Nanobody changes at the surface of a bacterial DUF985 protein

The nanobody covered a patch of loops and short helices on its target, a bacterial DUF985 domain-containing protein, where exposed phenylalanines lay among charged and polar residues. All structures and outcomes here are a model's predictions, plausible but never measured.

Target sequence: MSQHGQPAEIAELICRLDLQPHPEGGYFRELFRSSQPVFSSRVQADRAAMTHIYFLLATGQHSRFHQVAHEELWHFYAGDPLHLLLFDGQQLHSHRLDGERNHCLLVPAGYFQAAETTGRYSLVGCTVAPGFDFADFRFLADQPASAARLRQLTDDGERFL

Starting nanobody: EVQLVESGGGLVQAGGSLRLSCAASGFTLSLFRVDWYRQAPGKQRVVVASIFKGGTTLYSNSVKGRFTISRDNAKNTVYLQMNSLKPEDTAVYYCAAIEASSSPRGEQYWGQGTQVTVSS

Predicted starting complex, target first:
């Protein structure tokens, strides 16, 4: 529908929800960041107790394989089903997030995650606890041994690197 | 003996430019993601630009199009070119080197900070 590489519905959502481009791919807006700090032994630093965002993926966009150090809970909000890939450095798992049965998925601490929509768009919420800090963010592509393992497991993983 | 040292800060008029440098000694900076953070008086320290080990660059919305992060591996240095400076860019700027490793606590090194003041 859109003449600019996005359907009019997608452009309206981005505007209405005040979303901005995300480093991993797609669009986001932080909805909540706890004022209460907690100490994370995993990263040996304080973090907000919890953070939560809108996250939107449209056709042709990918969330590149990345990790955030802590647990992340994905919540389906609207749109077409989302394909979520989890990679623990050794094994790759595929999951579906949708508005029918698979409303919510936990990404364990330290896992790599990647995603794409199966249709026009998927709108989700992402909660990280202890909260997201960019210092914890890592791309899989920057970790050669793990990236090589992913390439051994699938021919299709490269587009998420 | 590991150090990150920022330099290039100072006083500049609105609309002007500065180039900050983040020079590493005692370790190889090209193996790290390098972030530039800033902290305005009374505010939280926030990231404004990053350059990843693989060359991907990221910018906050407040500086996108005006700031450019770059890496010179031969000099073991990362730069932040800041153009079209505004009074709201006034802050202490810090560089941080963050190990690409997925270990529970990857190495992180921080500089001491350099003051940037933008007058109106």
């Amino acid at each position: 529908m859109s003449q600019h590489g996005q359907p009019a519905e997608i452009a309206e959502l981005i505007c209405r929800l005040d979303l901005q481009p995300h480093p991993e791919g797609g669009y986001f807006r932080e909805l909540f960041r706890s004022s209460q700090p907690v100490f994370s032994s995993r990263v040996q630093a304080d973090r907000a107790a919890m953070t939560h965002i809108y996250f939107l993926l449209a056709t042709g966009q990918h969330s590149r394989f990345h990790q955030v150090a802590h647990e992340e809970l994905w919540h389906f909000y609207a749109g077409d089903p989302l394909h979520l890939l989890l990679f623990d450095g050794q094994q790759l798992h595929s999951h579906r997030l949708d508005g029918e049965r698979n409303h919510c998925l936990l990404v364990p601490a330290g896992y790599f995650q990647a995603a794409e929509t199966t249709g026009r768009y998927s709108l989700v919420g992402c909660t990280v606890a202890p909260g997201f800090d960019f210092a914890d963010f890592r791309f899989l592509a920057d970790q050669p041994a793990s990236a090589a393992r992913l390439r051994q497991l699938t021919d299709d993983g490269e587009r998420f690197l | 003996e590991v150090q990150l040292v920022e330099s290039g800060g100072g006083l500049v008029q609105a609309g002007g430019s500065l180039r900050l440098s983040c020079a590493a000694s005692g370790f190889t900076l090209s193996l790290f993601r390098v972030d530039w953070y800033r902290q305005a008086p009374g505010k939280q320290r926030v990231v404004v630009a990053s350059i990843f080990k693989g060359g991907t660059t990221l910018y906050s919305n407040s500086v996108k199009g005006r700031f450019t992060i770059s890496r010179d591996n031969a000099k073991n240095t990362v730069y932040l070119q800041m153009n079209s400076l505004k009074p709201e860019d006034t802050a202490v700027y810090y560089c941080a080197a963050i190990e690409a490793s997925s270990s529970p606590r990857g190495e992180q090194y921080w500089g001491q900070g350099t003051q940037v003041t933008v007058s109106s």

Numbering is sequential along each chain and follows no antibody scheme. Changes were always in the binder, and each trial was compared with the reference, the best design up to that point.

Trial 1 was S50→G/F52→Y/R105→L. In CDR2, S50 had rested on target F134, and F52 on F134, F137 and F139, while R105 in CDR3 lay against target V43 and Q44. The modelled interaction became far weaker, and the binder could not be placed reliably. Disturbing the fit around the phenylalanines may have contributed.

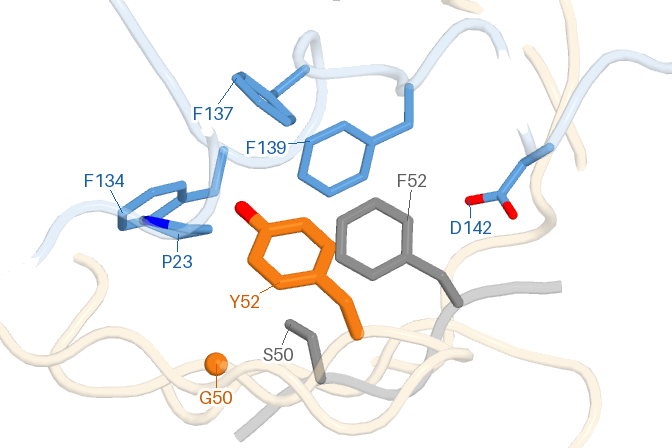
F52→Y and S50→G near target F134, F137 and F139, with old side chains gray, new ones orange and target residues blue. Dashes in these pictures mark polar contacts in a single prediction; the description keeps to bonds found in a majority of the models.

Trial 2 made D35→F/L58→Y/S102→D. L58 in CDR2 had contacted target P23 and F134, whereas D35 only grazed F134, and S102 grazed Q67 and Q143. The result was a far weaker modelled interaction with no dependable pose. Two added rings might have crowded target F134.

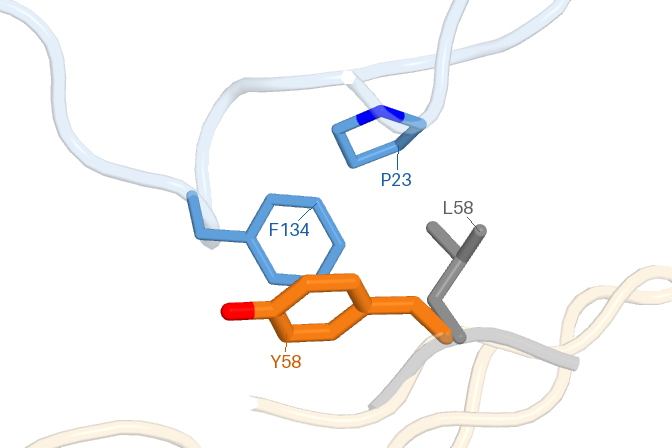
L58→Y beside target P23 and F134, with the variant laid onto the earlier pose.

Trial 3 altered CDR3 with S101→D/R105→F/Q108→R. S101 had made a backbone hydrogen bond to target R138, R105 had met V43 and Q44, and Q108 had hardly reached A135. The modelled interaction got stronger, and this became the reference. In a shifted pose, F105 lay on target V68, A69, D136 and R138, while D101 and R108 hydrogen bonded to the target backbone at A145 and A135, respectively. Binder Q44, in the framework, also reached target D46. Burying a ring and pairing backbone groups could both have helped.

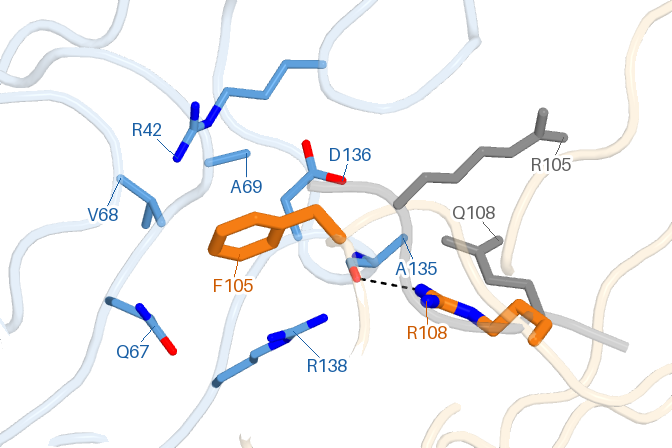
R105→F and Q108→R with target V68, A69, A135, D136 and R138.

Trial 4 was G54→R/S103→W/R108→K. G54 in CDR2 had skimmed target D142, S103 had a backbone hydrogen bond to R138, and R108 had bonded to A135. This weakened the modelled interaction. R54 reached target A141 and W103 reached Q67, but K108 held no lasting contact, so the new packing perhaps failed to repay the lost hydrogen bonds.

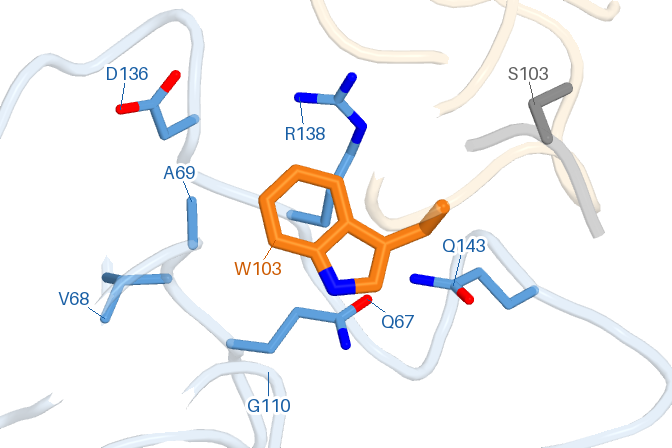
S103→W near target Q67 and R138, with the old binder laid onto the new pose.

Trial 5 combined T56→S/D101→S/F105→R. T56 in CDR2 had touched target F139, D101 had met Q143 and A145, and F105 had covered the patch around V68. The modelled interaction was far weaker, with no trustworthy placement. Undoing two of the trial 3 changes probably removed support for CDR3.

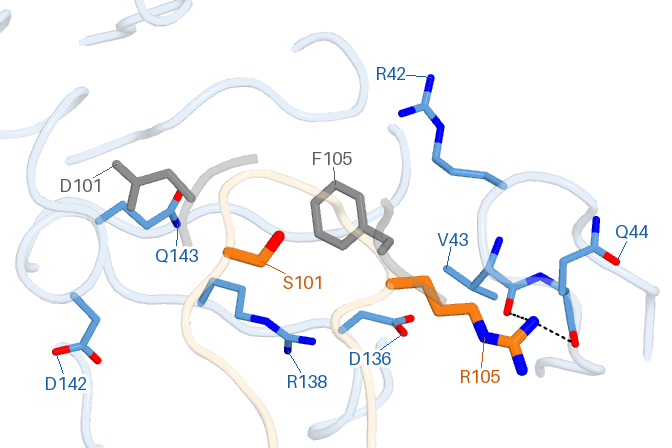
F105→R and D101→S with target R42, V43, R138 and Q143.

Trial 6 changed only L58→M, where leucine had sat against target P23 and F134. A stronger modelled interaction made this the new reference. Methionine kept both contacts and added target F137 and F139, probably because its longer, flexible chain could follow the aromatic surface more closely than branched leucine.

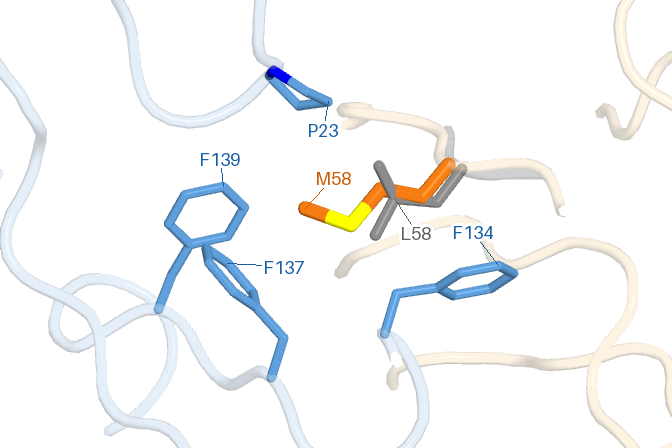
L58→M among target P23, F134, F137 and F139.

Trial 7 was K53→T/T56→I/I98→L. K53 in CDR2 had leaned on target D142 and T56 on P23 and F139, while I98 in CDR3 had no consistent partner. The modelled interaction got weaker. T53 hydrogen bonded to target D142, I56 touched F139 and L98 touched R138, but binder A100 lost its backbone bond to R138. Removing a positive charge beside D142 may have been costly.

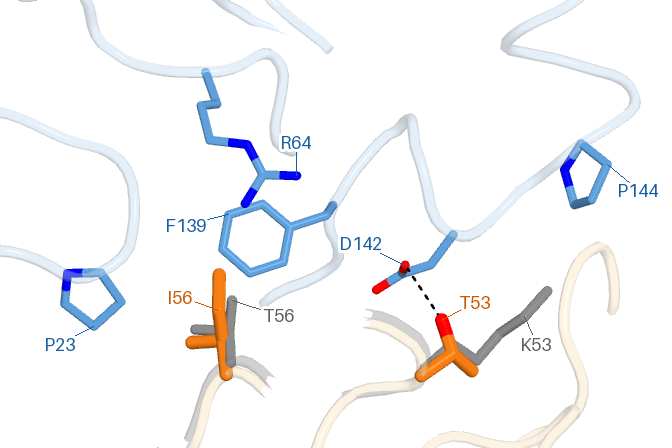
T56→I and K53→T near target P23, F139 and D142.

Trial 8 made G54→E, at the glycine that just brushed target D142. The modelled interaction weakened. E54 formed a salt bridge with target R64 but sat near the negative D142, and binder M58 lost target F139. Repulsion, or the loss of glycine's backbone freedom, plausibly outweighed the bridge.

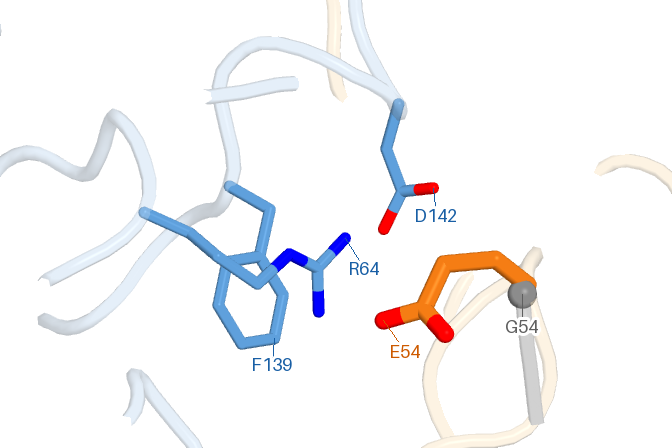
G54→E with target R64, F139 and D142.

Trial 9 joined K53→T/G54→E/E107→D. K53 and G54 had bordered target D142, and E107 in CDR3 had no regular contact. Here the modelled interaction came out far weaker. T53 bonded to target D142, E54 again lay between R64 and D142, and D107 stayed unengaged. Removing a base while adding an acid likely suited this spot poorly.

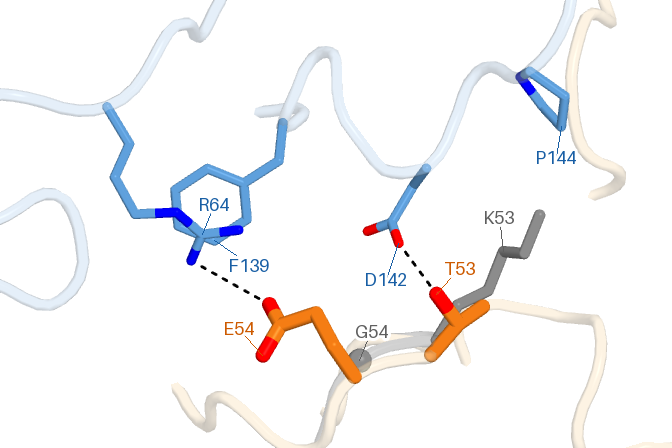
K53→T and G54→E near target R64 and D142.

Trial 10 tested D101→S, where aspartate had rested against target Q143. The outcome was a weaker modelled interaction. Serine only grazed target R138 and Q143, and binder R33 and R108 now lay close to target R138. Aspartate may therefore have both positioned the loop and offset a cluster of positive charges.

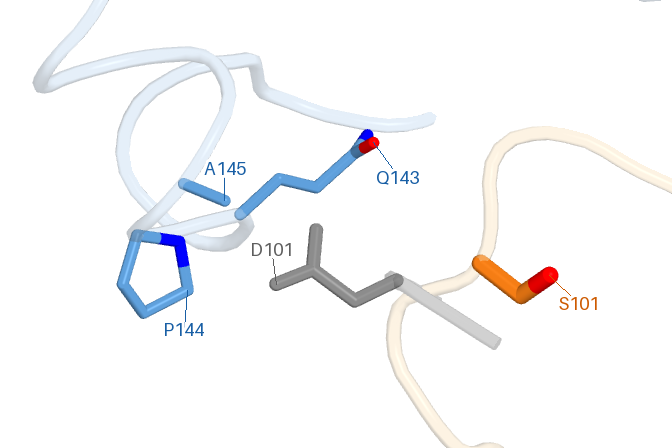
D101→S beside target Q143, P144 and A145.

Trial 11 was P104→A, at a CDR3 proline in marginal contact with target R138. The modelled interaction was essentially unchanged, and the reference kept proline. Alanine made the same faint contact, suggesting that the ring mattered little.

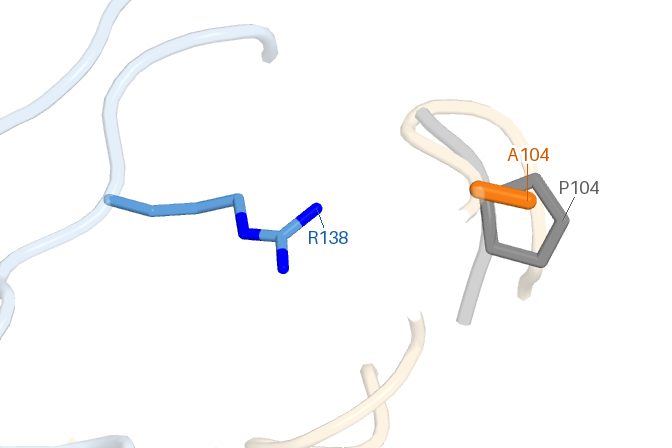
P104→A beside target R138.

Trial 12 brought F52→L/T56→N/F105→Y. F52 had covered target F137 and F139, T56 had touched P23 and F139, and F105 had spanned Q67, V68, A69, D136 and R138. The modelled interaction turned far weaker. L52 and N56 kept only target F139. Y105 hydrogen bonded to the target backbone at A69 and G110 but left D136 and R138. Thinner hydrophobic packing or the displaced ring could have been responsible.

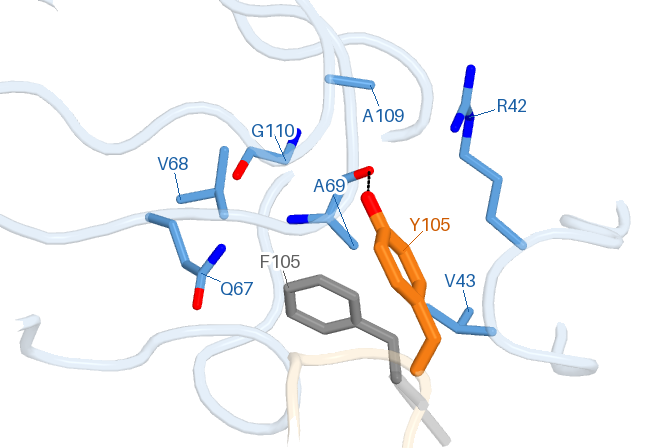
F105→Y with target R42, V43, A69 and G110.

Trial 13 was S50→I/K53→N/F105→Q, at residues that had met target F134, D142 and the V68 patch, respectively. A far weaker modelled interaction followed. I50 and N53 retained their partners, but Q105 touched only target R42. Lost aromatic packing seemed the likeliest cause, though it was not isolated.

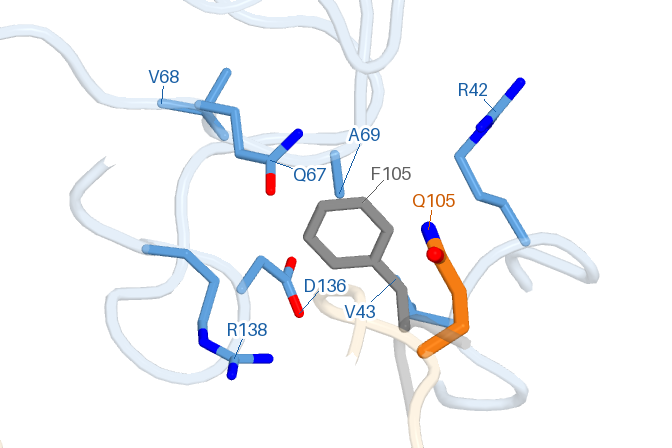
F105→Q near target R42, V68, A69 and D136.

Trial 14 made R33→W in CDR1, where arginine had hydrogen bonded to the backbone of target F134 and F137 and touched A135. The modelled interaction got far weaker, and no credible pose emerged. A rigid indole presumably could not reproduce arginine's reach and multiple hydrogen bond donors.

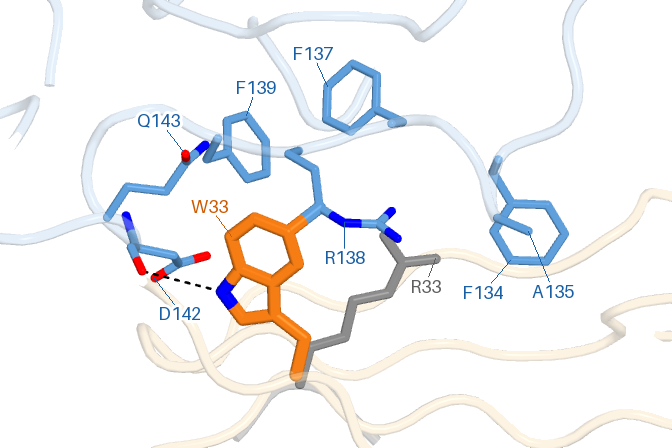
R33→W with target F134, A135, F137 and R138.

Trial 15 combined V34→M/T56→I/I98→L. Neither V34 in CDR1 nor I98 had a persistent target contact, while T56 had touched P23 and F139. The modelled interaction strengthened, and all three changes entered the reference. I56 lay on target F139 and L98 on R138, while M34 stayed off the interface. Trial 7 shared I56 and L98, so the difference lay in keeping K53, adding M34, or both. Direct contacts did not explain any role for M34.

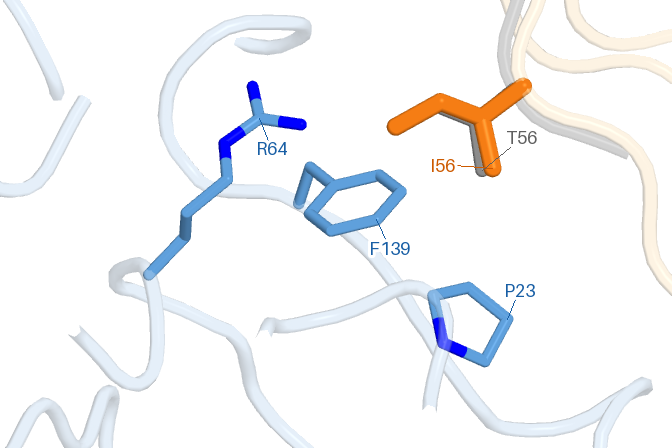
T56→I near target P23, R64 and F139.

Trial 16 tested F105→R, where the ring had contacted target R42, Q67, V68, A69, G110, D136 and R138. This left the modelled interaction weaker. Arginine found no stable partner, and binder K53 and A100 lost hydrogen bonds. A positive side chain was probably a poor match for a partly nonpolar patch flanked by arginines.

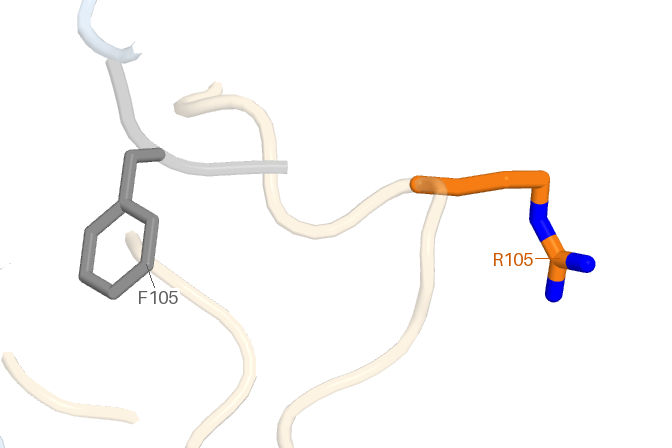
F105→R, with the old binder laid onto the new pose.

Trial 17 was R33→K/D101→S/R108→K. All three had bonded to the target backbone: R33 at F134 and F137, D101 at A145, and R108 at A135. The modelled interaction was far weaker, and the pose became uncertain. Lysine preserved the charge at 33 and 108, so arginine's geometry may have mattered, although D101→S had already been unfavorable alone.

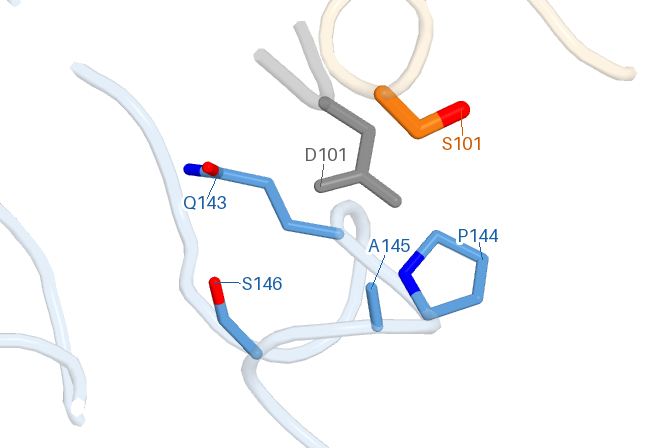
D101→S near target Q143, P144 and A145, with the variant laid onto the earlier pose.

The best design came from trial 15 and carried V34→M/T56→I/L58→M/I98→L/S101→D/R105→F/Q108→R. Its modelled interaction was far stronger than the starting nanobody's, with a confidently predicted interface.

Final nanobody: EVQLVESGGGLVQAGGSLRLSCAASGFTLSLFRMDWYRQAPGKQRVVVASIFKGGITMYSNSVKGRFTISRDNAKNTVYLQMNSLKPEDTAVYYCAALEADSSPFGERYWGQGTQVTVSS

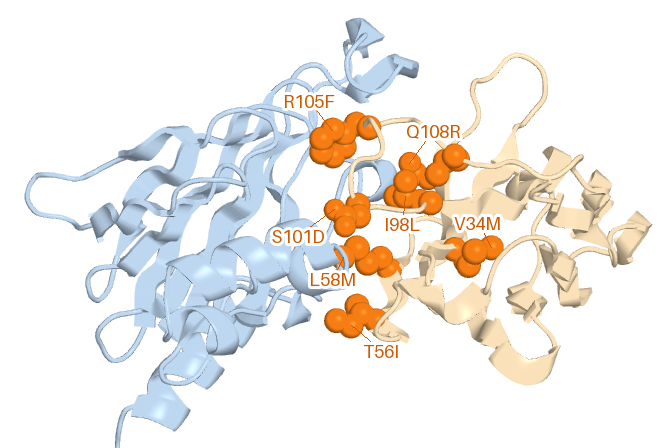
The final complex, with the target pale blue, the binder pale orange and side chains that differ from the start as orange spheres.

Overall, the predictions favored hydrophobic cover over target F134, F137 and F139, supplied by binder V47, F52, I56 and a flexible M58, together with phenylalanine at 105 on the patch around target V68 and A69. They also favored side chains that hydrogen bond to the target backbone: arginine at 33, aspartate at 101 and, less certainly, arginine at 108. Beside target D142, they favored keeping binder K53 and G54. The changes to avoid were an acid at 54, tryptophan at 33, serine at 101 and arginine at 105, and probably other polar residues at 105 or lysine in place of either backbone-binding arginine.